The target is acyl-coenzyme A thioesterase 13 from Rhabditida.

Target sequence: MDGPGESPSYMLNFPPHRVGCCRYQGHVKVKMEVTEELLNPPGTLHGGCTATLVDIVTTSALVATERAHPGVSVDLIVSYLAAAHPGDTIVIDGSVLRSGRTLAYTRADIFRKKDNLLIATAQHTKAFPASKNK

Starting minibinder sequence: GRPGGDHDELDVDSLADLLLLHVLLRLLAGDDPSAEAEGRRLAEDYPEVRRRAEKIIRVLEELSGERGAAFIAVVREGLAAFDEVAAEWAREQ

Co-folded model of the target and the binder:
């Protein structure tokens, strides 16, 4: 099924002439299983682990742009919408909403893969350091 | 599921691999004492940590092909930063 036909119109199909900042398609999905070491005492996916996964995946999405720099975190906001349980497979779907000169705005959604239940949604703002001479 | 193919997703079999990736990226950004401290802790098992990092890079290459080359280059810069932390740790021993 790996078809010719489904051109991955990823990134390479940008308009022929762009000057200055590239249009970004920073988008990273991570799939993983919820295992016992990831649980809070009641036995569901720990909210701290969720926040950590958001941080990792959105940072990776930002690095996957032409800027190619992880930045430093300014704000990380997570809304916890449903529990995930041991044995669930989750998908962390991170993307860059906008990358400006000094700030980038990213988001992540976490889904349970079995039924696409939204487990969490988040926003992560990154800053880029000034010239390294200062 | 819903996705047309699981090949769009990075299939990670442990949080430890994701945490390692995150440390490598943070070491590159610089000015992160907690990342430096974790890097020094990882240096105690340098051969295994390097092997895990190369595994992560191989997975990323399989999933992203040529499109991911820039991202992989950044991860390798982070790994080089980790090598420097490990060298400093080793000299202190």
């Amino acid at each position: 099924m790996d078809g010719p036909g489904e051109s991955p119109s990823y990134m390479l199909n940008f308009p022929p002439h762009r000057v200055g900042c590239c249009r970004y398609q920073g988008h990273v999905k991570v799939k993983m299983e919820v295992t016992e070491e990831l649980l809070n005492p009641p036995g569901t996916l720990h909210g701290g682990c969720t926040a950590t996964l958001v941080d990792i995946v959105t940072t990776s999405a930002l690095v996957a742009t032409e800027r190619a720099h992880p930045g430093v975190s300014v704000d990380l906001i997570v809304s916890y919408l449903a529990a995930a349980h041991p044995g669930d497979t989750i998908v962390i779907d991170g993307s860059v909403l906008r990358s400006g000169r000094t700030l980038a705005y990213t988001r992540a959604d976490i889904f349970r893969k079995k039924d696409n239940l939204l487990i969490a949604t988040a926003q992560h703002t990154k800053a880029f350091p000034a010239s390294k001479n200062k | 599921g819903r996705p047309g193919g699981d090949h769009d997703e990075l299939d990670v079999d442990s949080l430890a691999d994701l945490l390692l990736l995150h440390v490598l990226l943070r070491l590159l950004a610089g000015d992160d004492p907690s990342a430096e401290a974790e890097g020094r802790r990882l240096a105690e098992d340098y051969p295994e940590v390097r092997r895990r990092a190369e595994k992560i890079i191989r997975v990323l290459e399989e999933l992203s092909g040529e499109r991911g080359a820039a991202f992989i280059a950044v991860v390798r810069e982070g790994l080089a930063a980790f090598d420097e932390v490990a060298a400093e740790w080793a000299r202190e021993q």

Every structure and every effect on binding described here is a computer prediction, not a measurement.

The binder's L18, in its first helix, rests against target V30 and I56. What is the likely effect of L18K?

Likely a large loss in predicted binding relative to the starting design. The mutant cannot be placed reliably on the target, probably because a charged lysine is costly to bury between hydrophobic side chains.

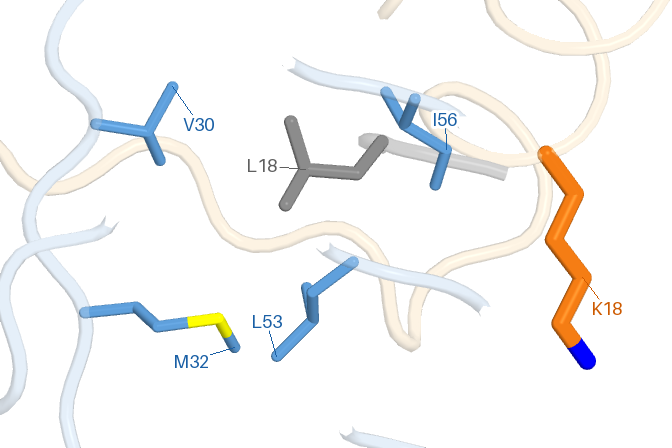
L18K is shown with the old side chain in gray, the new one in orange, and target V30, M32, L53 and I56 in blue. The close-ups each come from a single predicted structure, whose polar contacts are dashed; the text goes by what most predictions agree on, which may be fewer bonds.

D11, on the binder's strand, lies against target K31 and forms a salt bridge with it. How does the D11S mutant bind compared with the starting design?

It is predicted to bind about as well, and is not kept. Serine makes no lasting contact, while the binder shifts and its R67 meets target F14. Either the salt bridge contributes little or the new contact makes up for it.

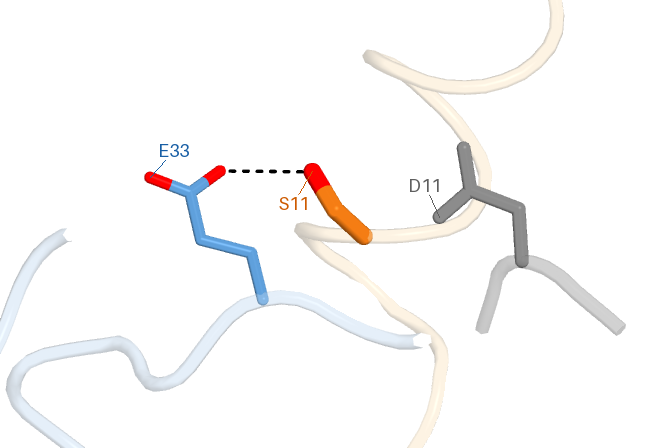
D11S is shown with target E33.

The binder's L21, in the first helix, only grazes target S60. Does L21R improve or worsen binding?

It worsens predicted binding greatly, and no dependable bound structure emerges. So light a contact does not explain the loss. Leucine may support the binder's own fold, or the long, charged arginine may not fit here.

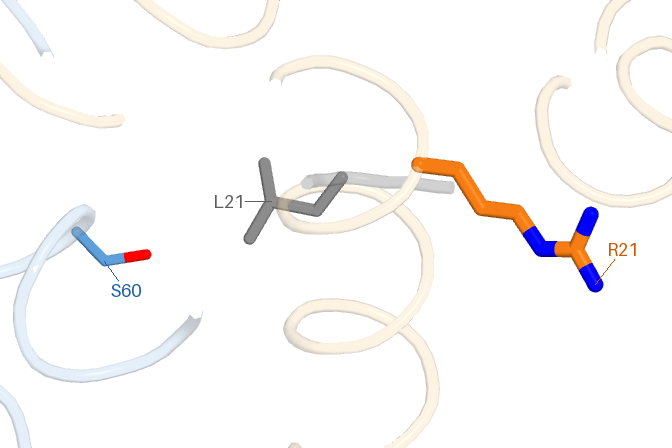
L21R is shown with target S60.

D6 sits in a binder loop and has no persistent contact with the target. What does D6I do to affinity?

It reduces the predicted affinity and leaves the binder's placement uncertain. The contacts offer no explanation, though a loop that is probably exposed to water may suit aspartate better than isoleucine.

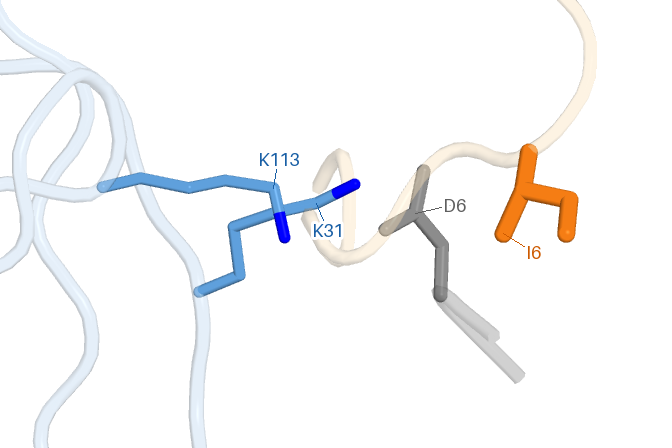
D6I is shown with target K31 and K113.

V12, on the binder's strand, packs against target V30 and shares a backbone hydrogen bond with target K31. What is V12D likely to do?

A large loss in binding is predicted, with no convincing arrangement of the complex. Aspartate favors strands much less than valine does and would put a charge beside target V30, so backbone pairing and hydrophobic packing may both suffer.

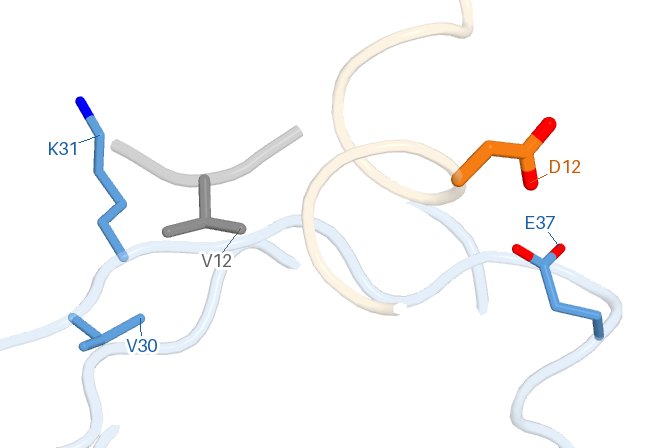
V12D is shown with target V30, K31 and E37.

The binder's S14, in the loop between the strand and the first helix, brushes target M32. How does the S14D mutant compare with the starting design?

It is predicted to bind more weakly, and its position on the target is unresolved. A small, neutral side chain may suit this short connection better than a charged one.

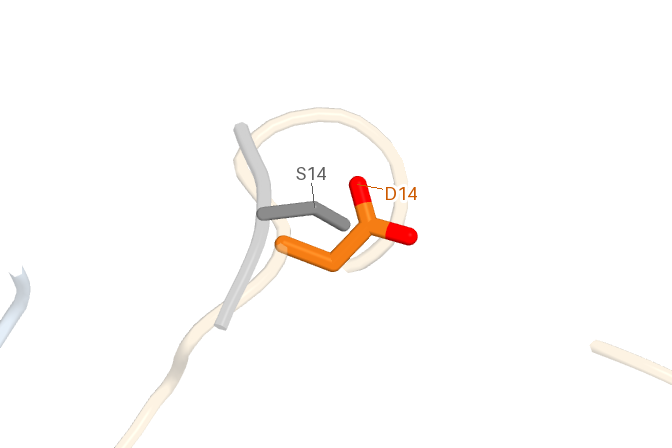
S14D is shown with no target residue close enough to draw.

D8, on the binder's strand, makes only glancing contact with target K29. Is binding improved or worsened by D8V?

It is greatly improved in the prediction, and this mutant becomes the current lead. The binder shifts, and V8 forms backbone hydrogen bonds with target H27 and K29. Binder H7 now packs against those same residues, and binder V12 reaches target M32. In exchange, binder E9 gives up its packing against target K29 and its salt bridge to target K113, and binder L10 leaves target V30. Valine's branched side chain favors an extended backbone, which probably helps lengthen the pairing with the target's strand.

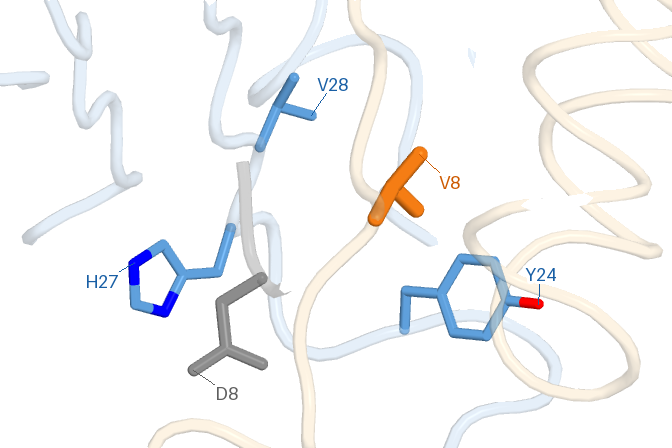
D8V is shown with target Y24, H27 and V28.

The binder's V8 now pairs through its backbone with target H27 and K29. What does V8Y do to affinity?

It sharply reduces predicted affinity relative to the current lead. Tyrosine keeps the backbone bonds and reaches target A64, but the binder moves. Binder L10 regains target V30 and binder H22 regains target D55, while binder V12, L19 and L25 lose target M32, I56 and S60, respectively. The ring seems to be accommodated at the expense of packing elsewhere.

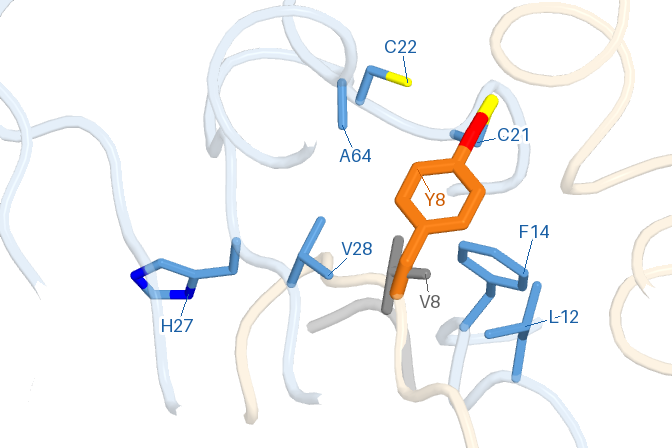
V8Y is shown with nearby target residues, including F14, H27, V28 and A64.

In the current lead, H22 of the first helix lies against target I56 and T59. What is the likely effect of H22T?

A large drop in binding is expected. Threonine only skims target I56, and the shifted binder loses the contact between its V74 and target V63, although its L10 gains target V30. Threonine is probably too short to fill the space that histidine occupies.

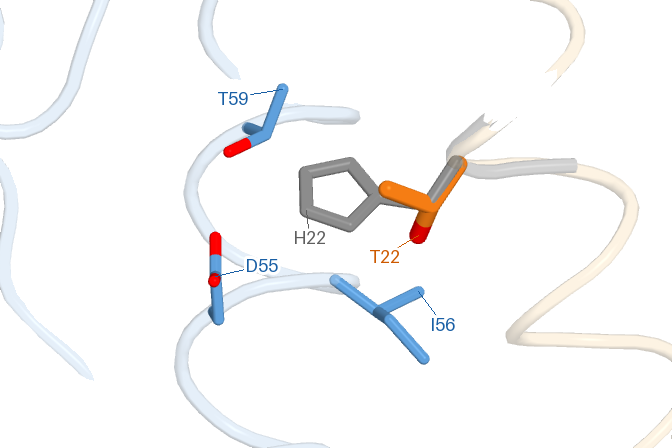
H22T is shown with target D55, I56 and T59.

F71, in the binder's fourth helix, covers target S60, V63 and A64. How does the F71K mutant bind compared with the current lead?

Far more weakly, according to the prediction. Lysine finds no stable partner, and the binder slides. Its strand picks up contacts with target V30 and S9 but loses packing against target K31 and M32, and binder L18 leaves target V30. This largely nonpolar patch of the target's helix appears to suit a broad hydrophobic side chain much better than a flexible, charged one.

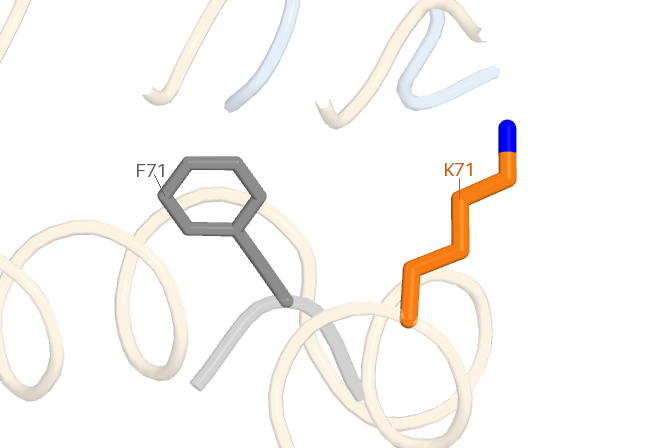
F71K is shown with no target residue near enough to draw.

E66, also in the binder's fourth helix, has no lasting contact with the target. Does E66P improve or worsen binding?

It improves predicted binding and joins D8V in the current lead. The binder's placement shifts, but proline has no lasting contact either, so contacts do not explain the gain. Proline is often well tolerated at the start of a helix, and it may steady the backbone that way here.

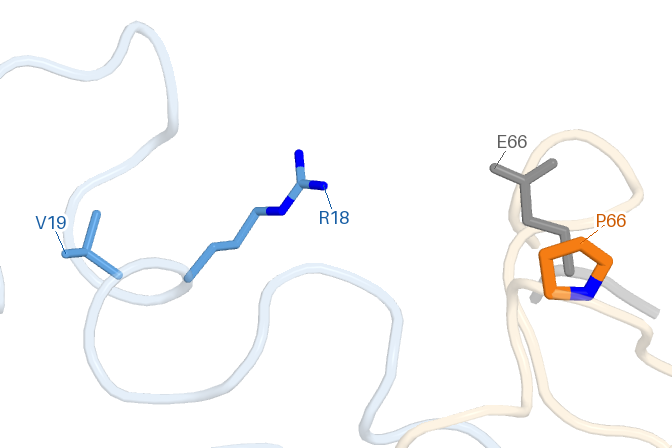
E66P is shown with target R18 and V19.

The binder's L28, late in the first helix, lightly touches target A68. What does L28A do to affinity?

It raises the predicted affinity, making D8V+E66P+L28A the current lead. Alanine itself makes no sustained contact, but binder R26 now packs against target P70, and binder D31 forms a hydrogen bond with target H69. Removing bulk plausibly lets this end of the helix settle against the target's loop.

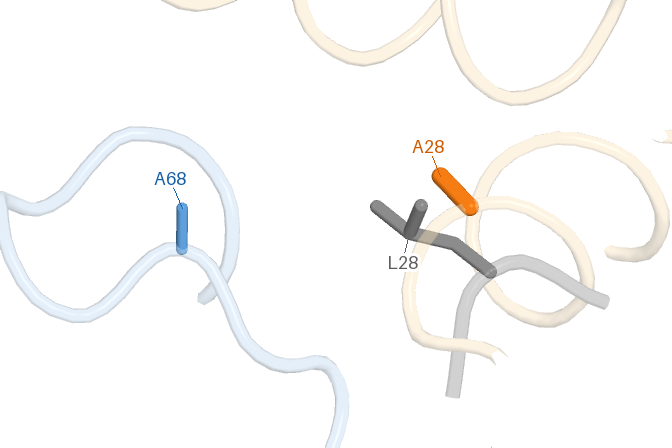
L28A is shown with target A68.

In the current lead, V8 packs against target V28 as well as pairing with the backbone of target H27 and K29. What effect is V8W likely to have?

A large loss in binding is predicted. Tryptophan retains the backbone bonds but rests on target L12 in place of V28. The binder shifts so that its H22 bonds to target D55, while its R26 loses target P70 and its A29 and D31 lose their contacts with target H69. As with tyrosine, a large ring seems to displace distant parts of the interface.

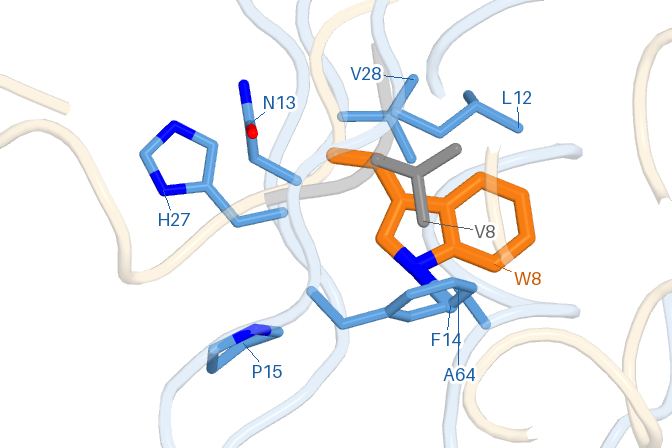
V8W is shown with nearby target residues, including L12, H27 and V28.

E9, on the binder's strand, now only brushes target K29. How does the E9K mutant compare with the current lead?

It is predicted to bind more weakly. Lysine touches target K29 just as lightly. Binder H7 gains a hydrogen bond to target H27, and binder D31 loses its bond to target H69. Reversing the charge beside a target lysine probably turns a mild attraction into repulsion.

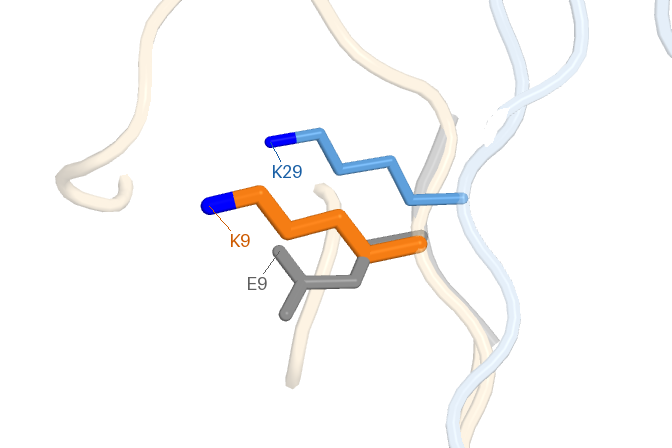
E9K is shown with target K29.

The binder's loop residue S14 still makes only slight contact with target M32. Does S14L help or harm binding?

It harms predicted binding severely. Leucine does pack against target S9, Y10 and M32, but the binder moves and its D31 loses the hydrogen bond to target H69. Since aspartate also fares worse here, the loop may depend on a small, neutral residue for its shape, which extra packing cannot replace.

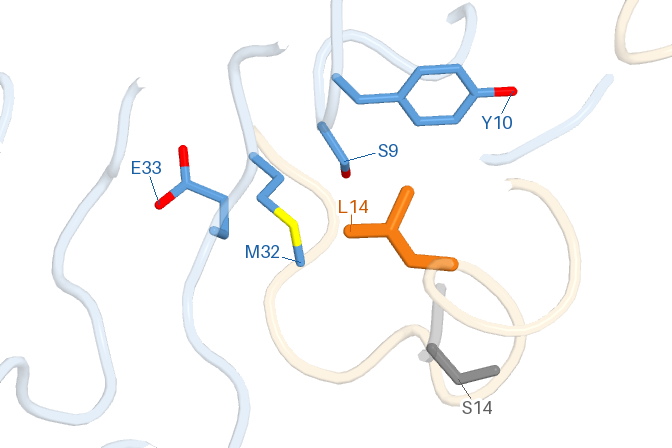
S14L is shown with target S9, Y10, M32 and E33.

R67, in the fourth helix of the current lead, has no consistent partner on the target. What does R67F do to affinity?

It lowers the predicted affinity. Phenylalanine merely grazes target C22. Binder L15 gains contact with target L53, while binder D31 loses its bond to target H69. That lost bond may contribute, as may leaving a hydrophobic ring with little to pack against.

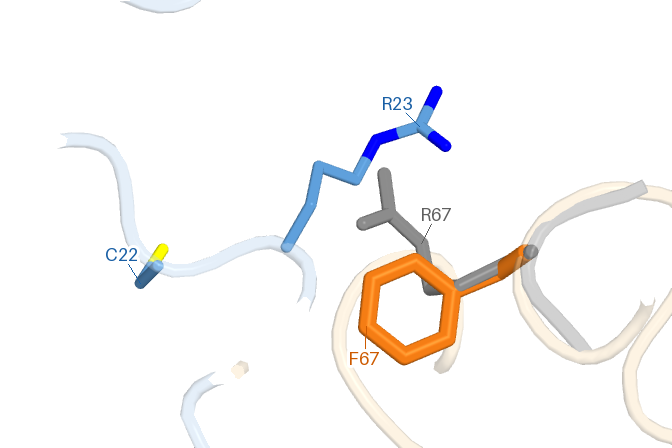
R67F is shown with target C22 and R23.

In the current lead, D11 still lies against target K31 and forms a salt bridge with it. What is the likely effect of D11S in this setting?

Likely no real change in predicted binding, so the substitution is not carried forward. Serine keeps the packing against target K31 without the salt bridge. A neutral result in both settings suggests that this charge pair adds little, as is common for salt bridges exposed to water.

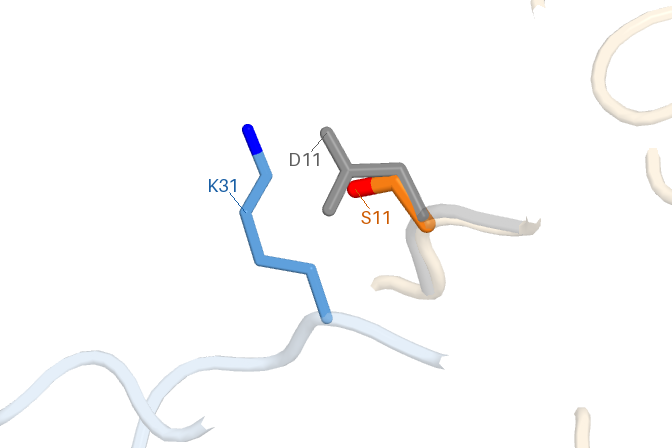
D11S is shown with target K31.

The best design overall is D8V+L28A+E66P. It has a confidently modelled interface and is predicted to bind far better than the starting design.

Its sequence: GRPGGDHVELDVDSLADLLLLHVLLRLAAGDDPSAEAEGRRLAEDYPEVRRRAEKIIRVLEELSGPRGAAFIAVVREGLAAFDEVAAEWAREQ

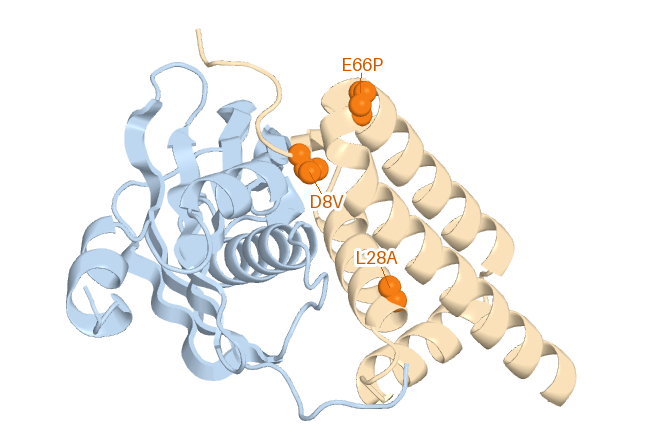
The whole final complex is shown with the target in pale blue, the binder in pale orange and the side chains of D8V+L28A+E66P as orange spheres.

Against this target, the predictions favor a binder strand that pairs with the backbone of target H27, K29 and K31, here through binder V8, L10 and V12. Binder position 8 does best with a compact, strand-forming side chain, valine being far ahead of aspartate, tyrosine and tryptophan. Position 12 likewise prefers valine to aspartate. Glutamate is favored over lysine at position 9, near target K29, and serine over aspartate or leucine at position 14. The salt bridge from binder D11 appears dispensable.

Beside the strand, the predictions favor largely hydrophobic packing from the binder's helices: L18 on target V30 and I56, the ring of H22 on target I56 and T59, and F71 on target S60, V63 and A64. Binder L15, L19, L25 and V74 extend this surface, though their roles are not tested by substitution. At the edge, a small residue at binder position 28 is favored, apparently letting its neighbors engage target H69 and P70. Proline at binder position 66 helps without any steady contact.

The predictions argue against positive charges at binder positions 18, 21 and 71, against shortening H22 to threonine, and against hydrophobic replacements at positions 6 and 67, where the original residues have no steady partner. They also disfavor bulk at positions 8 and 14, which gains local contacts but shifts the rest of the binder on the target.